Side-chain swaps in a minibinder against sigma factor SigL

The starting design was a 63-residue minibinder, and its target was the ECF RNA polymerase sigma factor SigL from Botrimarina mediterranea. Nothing was measured in the lab: both the structures and the verdict on each swap came from computation.

Target sequence: MTLDPNESAESEADRQDRFVRLLSKHSSALYGYVLALTANRHDADDVFQETNVVLLRKWEQFEFGTDFLAWSCAIARYKTLSHLSRSRRQHALDPQLIEALSEKALDAARSADQRRDALLECIGKLGASQSRIVQSRYYHQYSVKEIAENLGMSSARVYRSLASIHRSLHECVQRNLGGVGG

Starting binder sequence: MSEERRERMRRAYERALETGDEEDLLEFLARFAPEDDFSEDALAHLYIFYELREIFGRRGRRR

Predicted complex (target, then binder):
């Protein structure tokens, strides 16, 4: 049906490809949402994987032009509740708790792209020694003990340095998000 | 929420930020997330931990 003057015709394959690009674009924000709700990295990884399977299976139900994050996060919330119920783990599973956290987590997810851009700028402002500690921790994935050995520092000093760096990055990101450009 | 619980929550949040380790922050969220005083700030910190992993892990010099 290509005669609608306000729409270009799209094949099913084109719409599916468009959906996959949307999912890819919002994947980081969606993972952060799941991580916030599970408060556990192993559960978050599992729920995120399950959520992606559902999203790819239900892609035709998404109405393009509407709020993808709200739609995908609603599915992720359902998968989180289902996952935690099945695992029988001792979590704070009060539905009111999950509901309240879901609202805040969605708000945070909506600014994820702006937050990442601000963070990249703030990382660029780190001093050389701070940047080396961050790279050691996150790129090389060294433990605190390994960083301490590699840099000739005590483990206590590495912990304090990481905490100071994270505080500085947090403050810098908050300033960028609350600044003139918003 | 009582003032005693609020003070325990504040101390727990401050401790979770002292190590620069996301696991401590995740534990805080698991225990206290419904309390409005700190959850937005804690989520902001959580995103920094997560994005550092993504930025350096995805942009790692493996390629």
């Amino acid at each position: 049906m290509t005669l609608d003057p306000n729409e270009s015709a799209e094949s099913e394959a084109d719409r599916q490809d468009r959906f996959v690009r949307l999912l890819s674009k919002h994947s980081s924000a969606l993972y952060g949402y799941v991580l916030a709700l599970t408060a556990n990295r192993h559960d978050a990884d599992d729920v995120f994987q399950e959520t992606n399977v559902v999203l790819l299976r239900k892609w035709e139900q998404f109405e393009f032009g509407t709020d993808f994050l709200a739609w995908s996060c609603a599915i992720a919330r359902y998968k989180t509740l289902s996952h935690l119920s099945r695992s029988r783990r001792q979590h704070a599973l009060d539905p009111q708790l999950i509901e309240a956290l879901s609202e805040k987590a969605l708000d945070a997810a909506r600014s994820a792209d702006q937050r990442r851009d601000a963070l990249l700028e703030c990382i660029g402002k780190l001093g050389a020694s701070q940047s080396r500690i961050v790279q050691s921790r996150y790129y090389h994935q060294y433990s605190v003990k390994e960083i301490a050995e590699n840099l000739g520092m005590s483990s206590a000093r590495v912990y304090r340095s990481l905490a100071s760096i994270h505080r500085s990055l947090h403050e810098c990101v908050q300033r960028n998000l609350g600044g003139v450009g918003g | 929420m009582s003032e005693e619980r609020r003070e325990r929550m504040r101390r727990a949040y401050e401790r979770a930020l002292e190590t620069g380790d996301e696991e401590d922050l995740l534990e805080f969220l698991a225990r206290f997330a419904p309390e409005d005083d700190f959850s937005e700030d804690a989520l902001a910190h959580l995103y920094i931990f997560y994005e550092l992993r993504e930025i350096f892990g995805r942009r790692g010099r493996r390629r």

The binder made most of its contacts through its third helix. Along one side, its Leu43, Leu46, Tyr47 and Tyr50 lay against the target helix running from Ser28 to Ala36. Near the end of the third helix, the binder's Leu52, Ile55 and Phe56 shared a hydrophobic patch around the target's Leu119, Ile123 and Tyr138. The binder's Glu51 formed a salt bridge with the target's Arg116, while Glu22 and Glu23 in its second helix paired with the target's Arg41.

Round 1. The predicted effect of A30R/P34V on binding was strongly positive. In the binder's second helix, Ala30 had only grazed the target, whereas Arg30 reached the target's Ala39, resting on it and hydrogen bonding to its backbone. In the following loop, Val34 gave up the contact Pro34 had made with the target's Leu97. The binder's Tyr47 also gained a hydrogen bond to the backbone of the target's Gly32. Arginine's reach is a plausible explanation, though neither swap was tried alone. Both were carried forward as the running best.

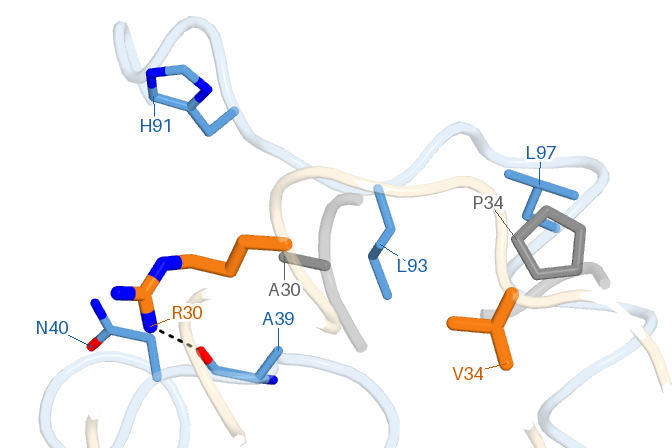
A30R/P34V near the target's Ala39, Asn40 and Leu97, with old side chains in gray, new ones in orange and target residues in blue. Only one of the repeated predictions is pictured each time, with dashes for its possible hydrogen bonds; the text follows the consensus of the predictions, so the two can differ.

Round 2. With D36E/E51A introduced into the running best, binding was expected to weaken. The binder's loop residue Asp36 had formed a salt bridge with the target's Lys104, but Glu36, despite the same charge, found no lasting partner. In the third helix, Ala51 was too short to keep Glu51's packing and salt bridge with the target's Arg116. Either loss could have mattered, and the pair was dropped.

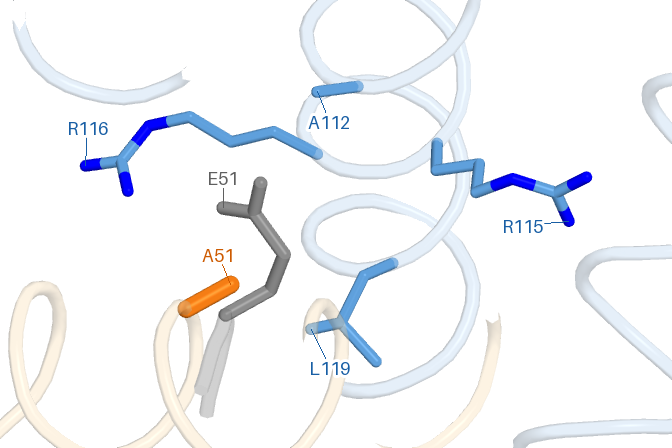
E51A beside the target's Arg115, Arg116 and Leu119.

Round 3. The E40V/I48R/E51K/E54A variant showed far poorer predicted binding and was discarded. It could not be placed reliably, so only the old contacts offer clues. The binder's Ile48 had sat among the target's Leu119, His166, His170 and Val173, probably an awkward place to bury a charge. Lys51 would also have brought a positive charge toward the target's Arg116. The binder's Glu40 and Glu54 had been only marginally in contact.

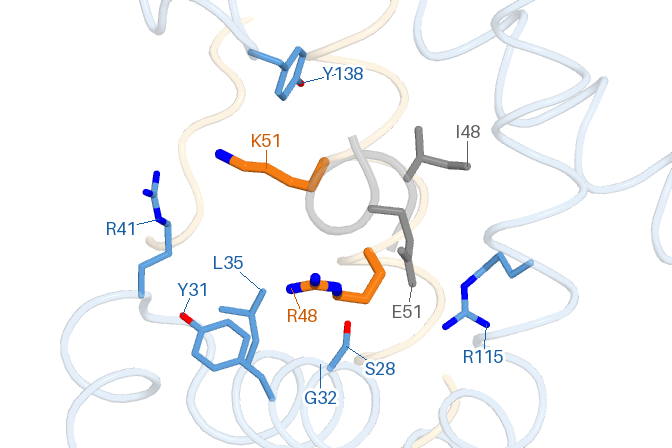
I48R and E51K, with the variant laid onto the earlier design's pose, shown with target residues including Tyr31, Arg115 and Tyr138.

Round 4. Modeling suggested that, upon F49I/L52E, the binder lost much of its affinity, and no trustworthy pose emerged. The binder's Leu52 had nestled among the target's Leu119, Ile123, Tyr138 and Leu169, where a carboxylate would likely shed its water and get little in return. The binder's Phe49 had lain against the target's His166, and isoleucine has no flat ring to offer there. Neither swap was kept.

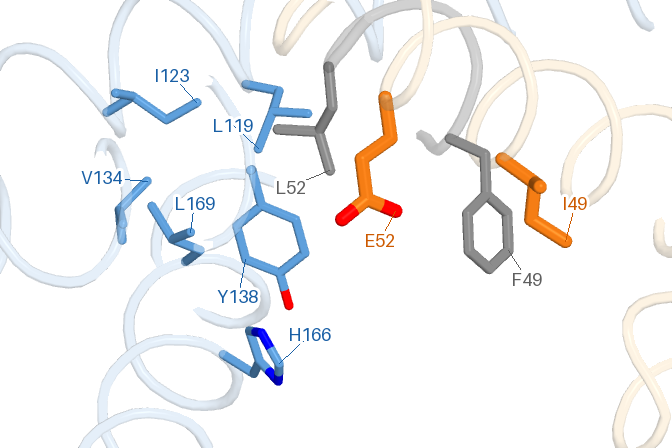
F49I/L52E with the target's Leu119, Ile123, Tyr138, His166 and Leu169.

Round 5. L46F/E54S came out as probably a neutral change in the prediction. The binder's Phe46 covered the target's Leu35 and Ala36 just as Leu46 had, suggesting room for a ring. Its Ser54 made a hydrogen bond to the target's Arg116, where Glu54 had merely brushed the target's Ser28. Elsewhere, the binder's Leu17 gained contacts while its Tyr47 and Tyr50 lost hydrogen bonds. These shifts may have canceled out, and the running best stood.

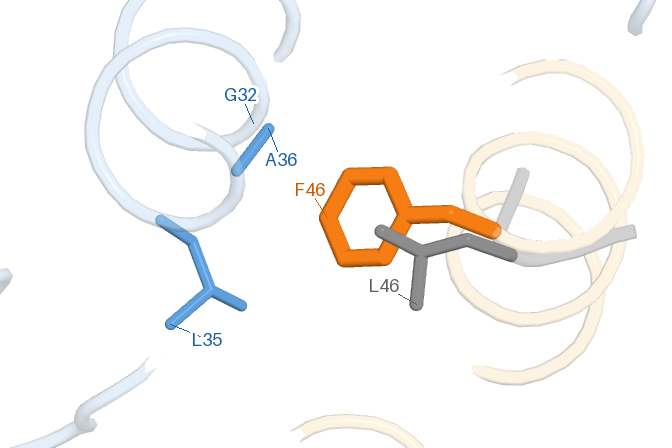
L46F beside the target's Gly32, Leu35 and Ala36.

Round 6. Next came L26W/Y50S, which worsened predicted binding sharply. The binder's Tyr50 had hydrogen bonded to the target's Ser28 and covered its Tyr31 and Gly32, while little Ser50 scarcely reached its Leu35. In the second helix, Trp26 kept Leu26's contact with the target's Ala39 but traded Arg41 for Ala36, and the binder's Leu46 lost its own hold on Ala36 and Leu35. Crowding at one position and a gap at the other may both have contributed. The pair was rejected.

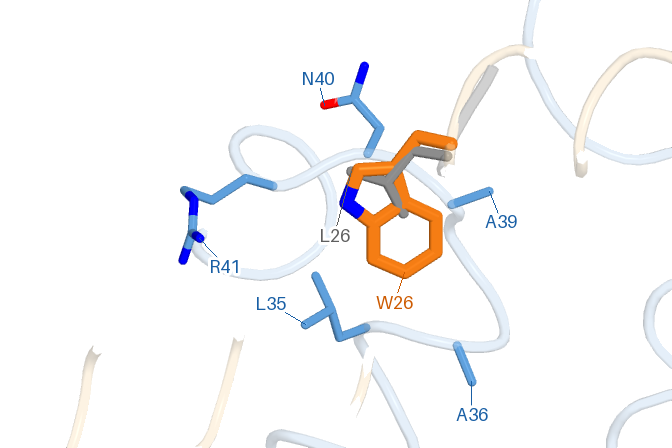
L26W near the target's Leu35, Ala36, Ala39 and Arg41.

Round 7. The computed effect of D41S/L43Q/E51R/E54P was strongly negative, with no dependable pose, and the set was dropped. The binder's Asp41 had hydrogen bonded to the target's His170, and its Leu43 had rested on the target's Ala36, Leu101 and Lys104, a contact that polar glutamine would probably fit less well. Arg51 risked repulsion from the target's Arg116, and Pro54 could have broken the third helix. The blame cannot be divided among them.

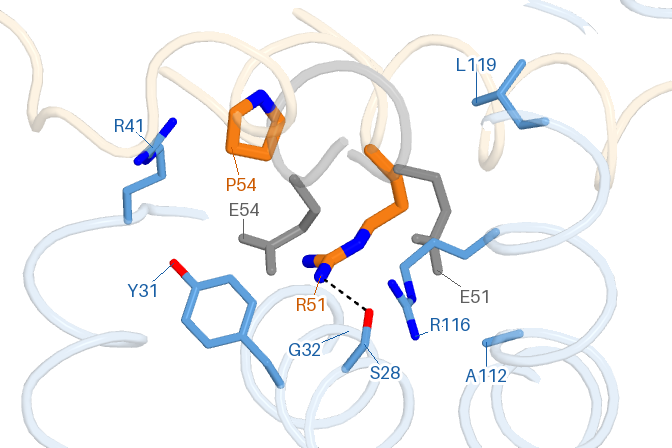
E51R and E54P with target residues including Ser28, Arg116 and Leu119.

Round 8. Once R31K/A44S was introduced, binding was predicted to improve. Early in the binder's third helix, Ala44 had just skimmed the target's His170 and Gln174, and the added hydroxyl of Ser44 made a hydrogen bond to His170. Binder position 31 had no stable target contact as either arginine or lysine. That makes serine the likelier contributor, though it was not tested separately. Both swaps joined the running best.

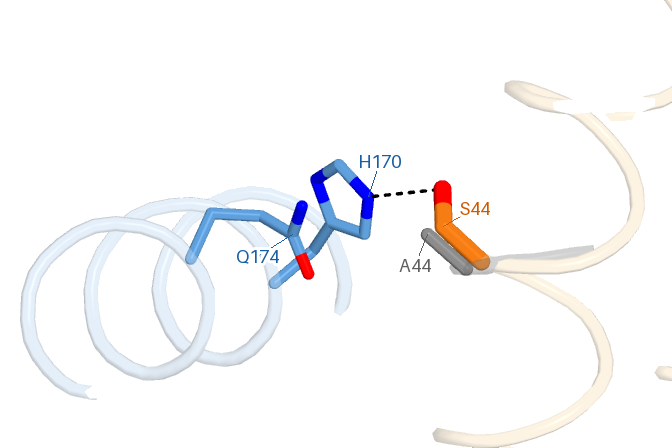
A44S beside the target's His170 and Gln174.

Round 9. The H45E/Y47V variant showed much poorer modeled binding and no reliable placement. The binder's Tyr47 had reached between the target's Gly32, Ala108 and Arg115, hydrogen bonding to the Gly32 backbone, and valine has neither that length nor a hydroxyl. The binder's His45 had lain against the target's His166 and His170, so glutamate removed a ring there too. Either loss might have undone the fit, and neither swap was kept.

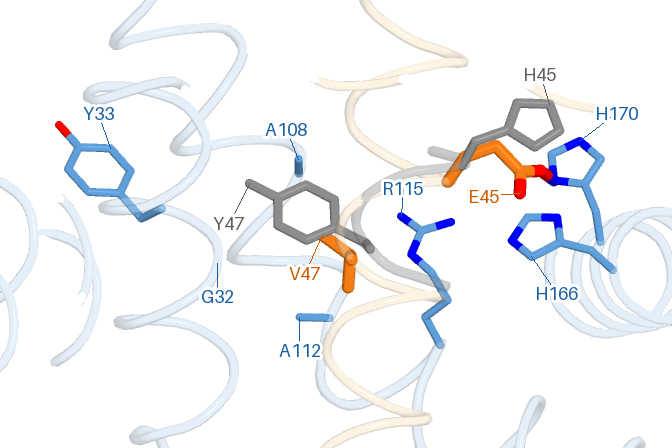
H45E/Y47V with the target's Gly32, Ala108, Arg115, His166 and His170.

Round 10. Modeling suggested that, with D21E/H45Y/Y50I/E51L, the binder gained affinity, and all four swaps entered the running best. Its loop residue Glu21 kept Asp21's salt bridge to the target's Arg137 and also reached the target's Tyr159. Tyr45 retained His45's packing on the target's His166 and His170, adding contact with Arg167 and a hydrogen bond to that residue's backbone. Ile50 gave up Tyr50's hydrogen bonds to the target's Ser28 but still covered its Tyr31 and Leu35. Leu51 exchanged a salt bridge for packing against the target's Arg115 and Arg116, presumably along their nonpolar stems. The binder's Ser44 switched partners to Arg115, and its Gly20 gained a backbone hydrogen bond to His166. No single swap can take the credit, but the old polar contacts at binder positions 50 and 51 were evidently dispensable in this combination.

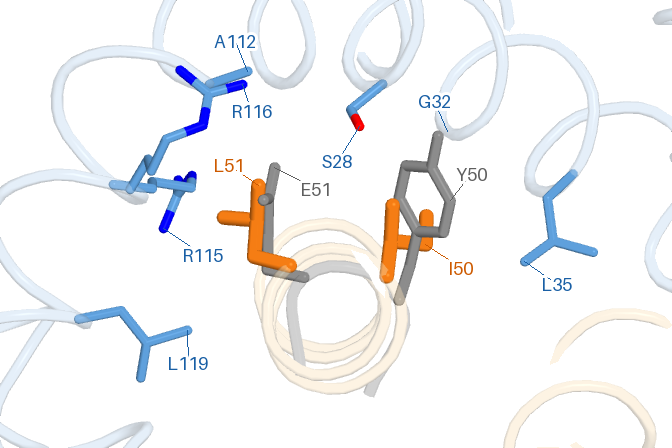
Y50I and E51L with the target's Ser28, Leu35, Arg115 and Arg116.

Round 11. A33V/I48L was probably a worse binder, going by the prediction, and was set aside. In the binder's loop, Val33 settled on the target's Leu97, which Ala33 had only grazed. Leu48 kept Ile48's contact with the target's His170 and added Leu119 and His166. The binder's Arg53 stopped packing against the target's Arg41, but the contacts do not really explain the decline.

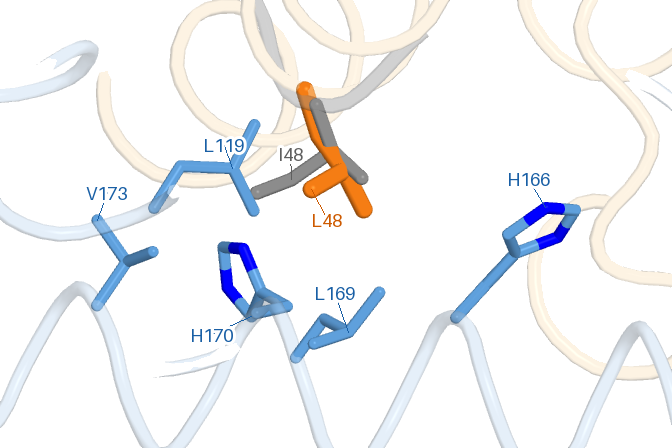
I48L among the target's Leu119, His166, Leu169 and His170.

Round 12. Consider A33V/L46M, which greatly worsened predicted binding. The binder's Met46 left the target's Leu35, where Leu46 had rested, and hardly reached Ala36, while its Val33 only skimmed the target's Leu101. The whole pose shifted, costing the binder's Gly20 and Glu21 their links to the target's His166, Arg137 and Tyr159. Since phenylalanine had been tolerated at position 46, methionine's flexibility may have been more of a problem than its size, though Val33 was also a suspect. Both were discarded.

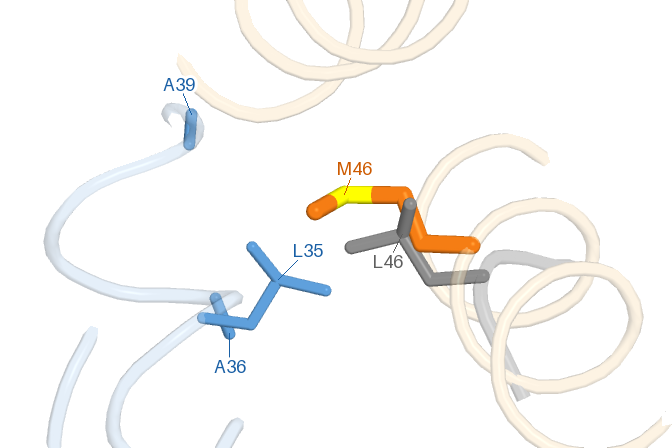
L46M beside the target's Leu35, Ala36 and Ala39.

Round 13. The predicted effect of L26I/I48L/F49I/R58A was strongly negative, leaving the running best unchanged. The binder's Ile49 lost Phe49's contact with the target's His166 and was left brushing Tyr138, and the binder's Gly20 lost its hydrogen bond to the same histidine. Ile26 preserved Leu26's contacts, Leu48 again touched more of the target than Ile48, and position 58 stayed clear of it. The missing ring is a reasonable suspect, consistent with round 4, but it was never isolated.

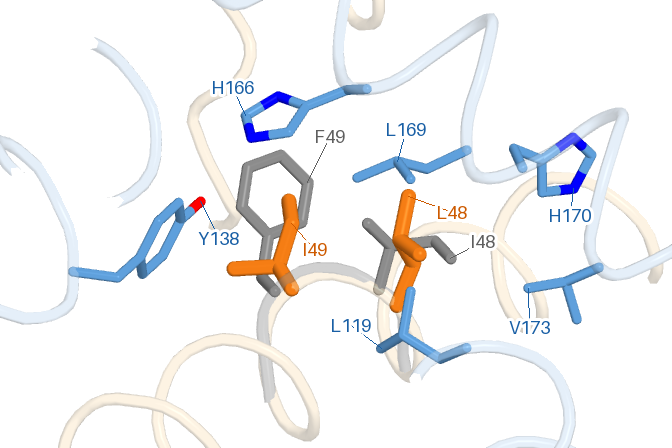
I48L and F49I with the target's Leu119, Tyr138, His166 and His170.

Round 14. With L26A/L29V in the binder's second helix, binding was expected to weaken greatly. Ala26 kept Leu26's contact with the target's Leu35 but lost Ala39, and the binder's Arg30 lost its hydrogen bond to Ala39 as well. Position 29 was peripheral as either leucine or valine. The binder's Glu22 and Glu23 picked up contacts, hinting that the helix had resettled around the smaller side chains. The pair was dropped.

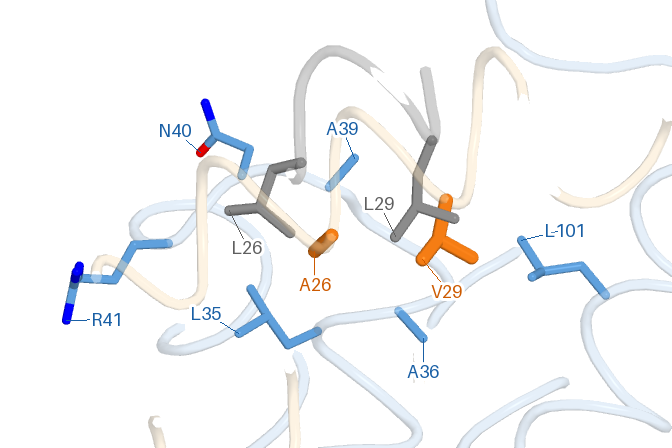
L26A/L29V with the target's Leu35, Ala39 and Leu101.

Round 15. The G20S/L46M variant showed far poorer computed binding and was not kept. The binder's Ser20 lacked Gly20's backbone hydrogen bond to the target's His166, perhaps because that loop needs a conformation that comes easily only to glycine. Met46 again left the target's Leu35, this time resting on Ala36. The binder's Tyr45 also lost its hydrogen bond to the target's Arg167, and new polar contacts from its Asp36 and Ser44 apparently did not compensate.

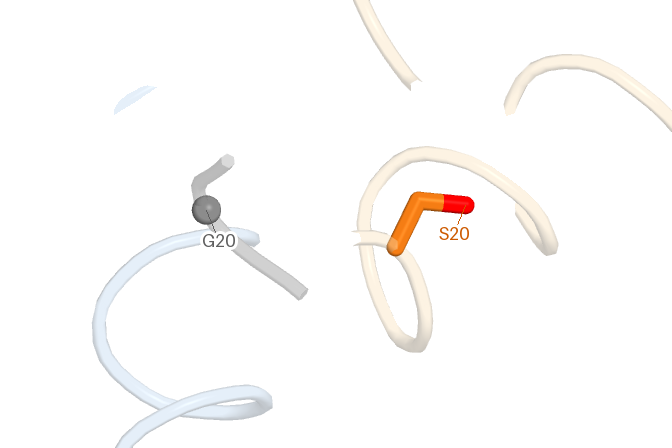
G20S, with the old binder laid onto the new pose and no target residue close enough to be drawn.

The best design overall came from round 10 and carried D21E/A30R/R31K/P34V/A44S/H45Y/Y50I/E51L. It was predicted to bind far better than the starting design, with a confidently modeled interface.

Final binder sequence: MSEERRERMRRAYERALETGEEEDLLEFLRKFAVEDDFSEDALSYLYIFILLREIFGRRGRRR

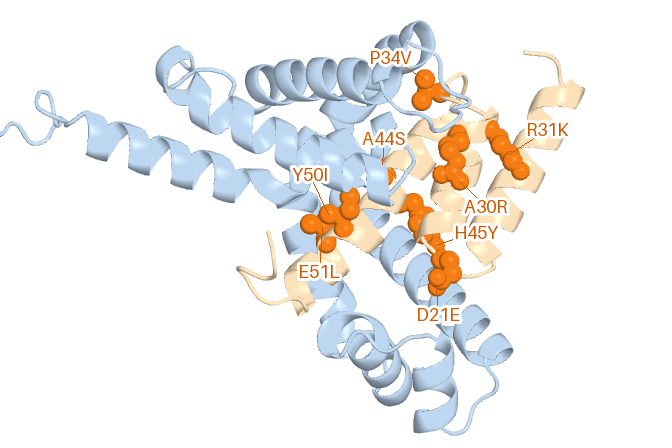
The whole final complex, with the target in pale blue, the binder in pale orange and side chains that differ from the start as orange spheres.

For this target, the predictions favor a largely hydrophobic third helix, with the caveat that every swap was judged alongside others. The binder's Leu52, Ile55 and Phe56 covered the patch around the target's Leu119, Ile123 and Tyr138. Rings at binder positions 45 and 49, with isoleucine at 48, suited the target's His166 and His170, and the binder's Tyr47 supplied reach and hydrogen bonding near the target's Gly32. Facing the target's Leu35, the predictions favor leucine at binder position 26, leucine or phenylalanine at 46, and a substantial side chain such as isoleucine at 50. Leucine at 51 suited the target's Arg115 and Arg116. Around this core, they favor the binder's Gly20, Glu21, Arg30 and Ser44, which made polar contacts with the target's His166, Arg137, Ala39 and Arg115, respectively.

The predictions argue against charges at binder positions 48 and 52, a positive charge at 51, methionine at 46, proline within the third helix, and very small side chains at 26, 50 or 51. Even conservative swaps such as I48L appeared only in variants that fared worse, so extra contacts alone were a poor guide to predicted binding.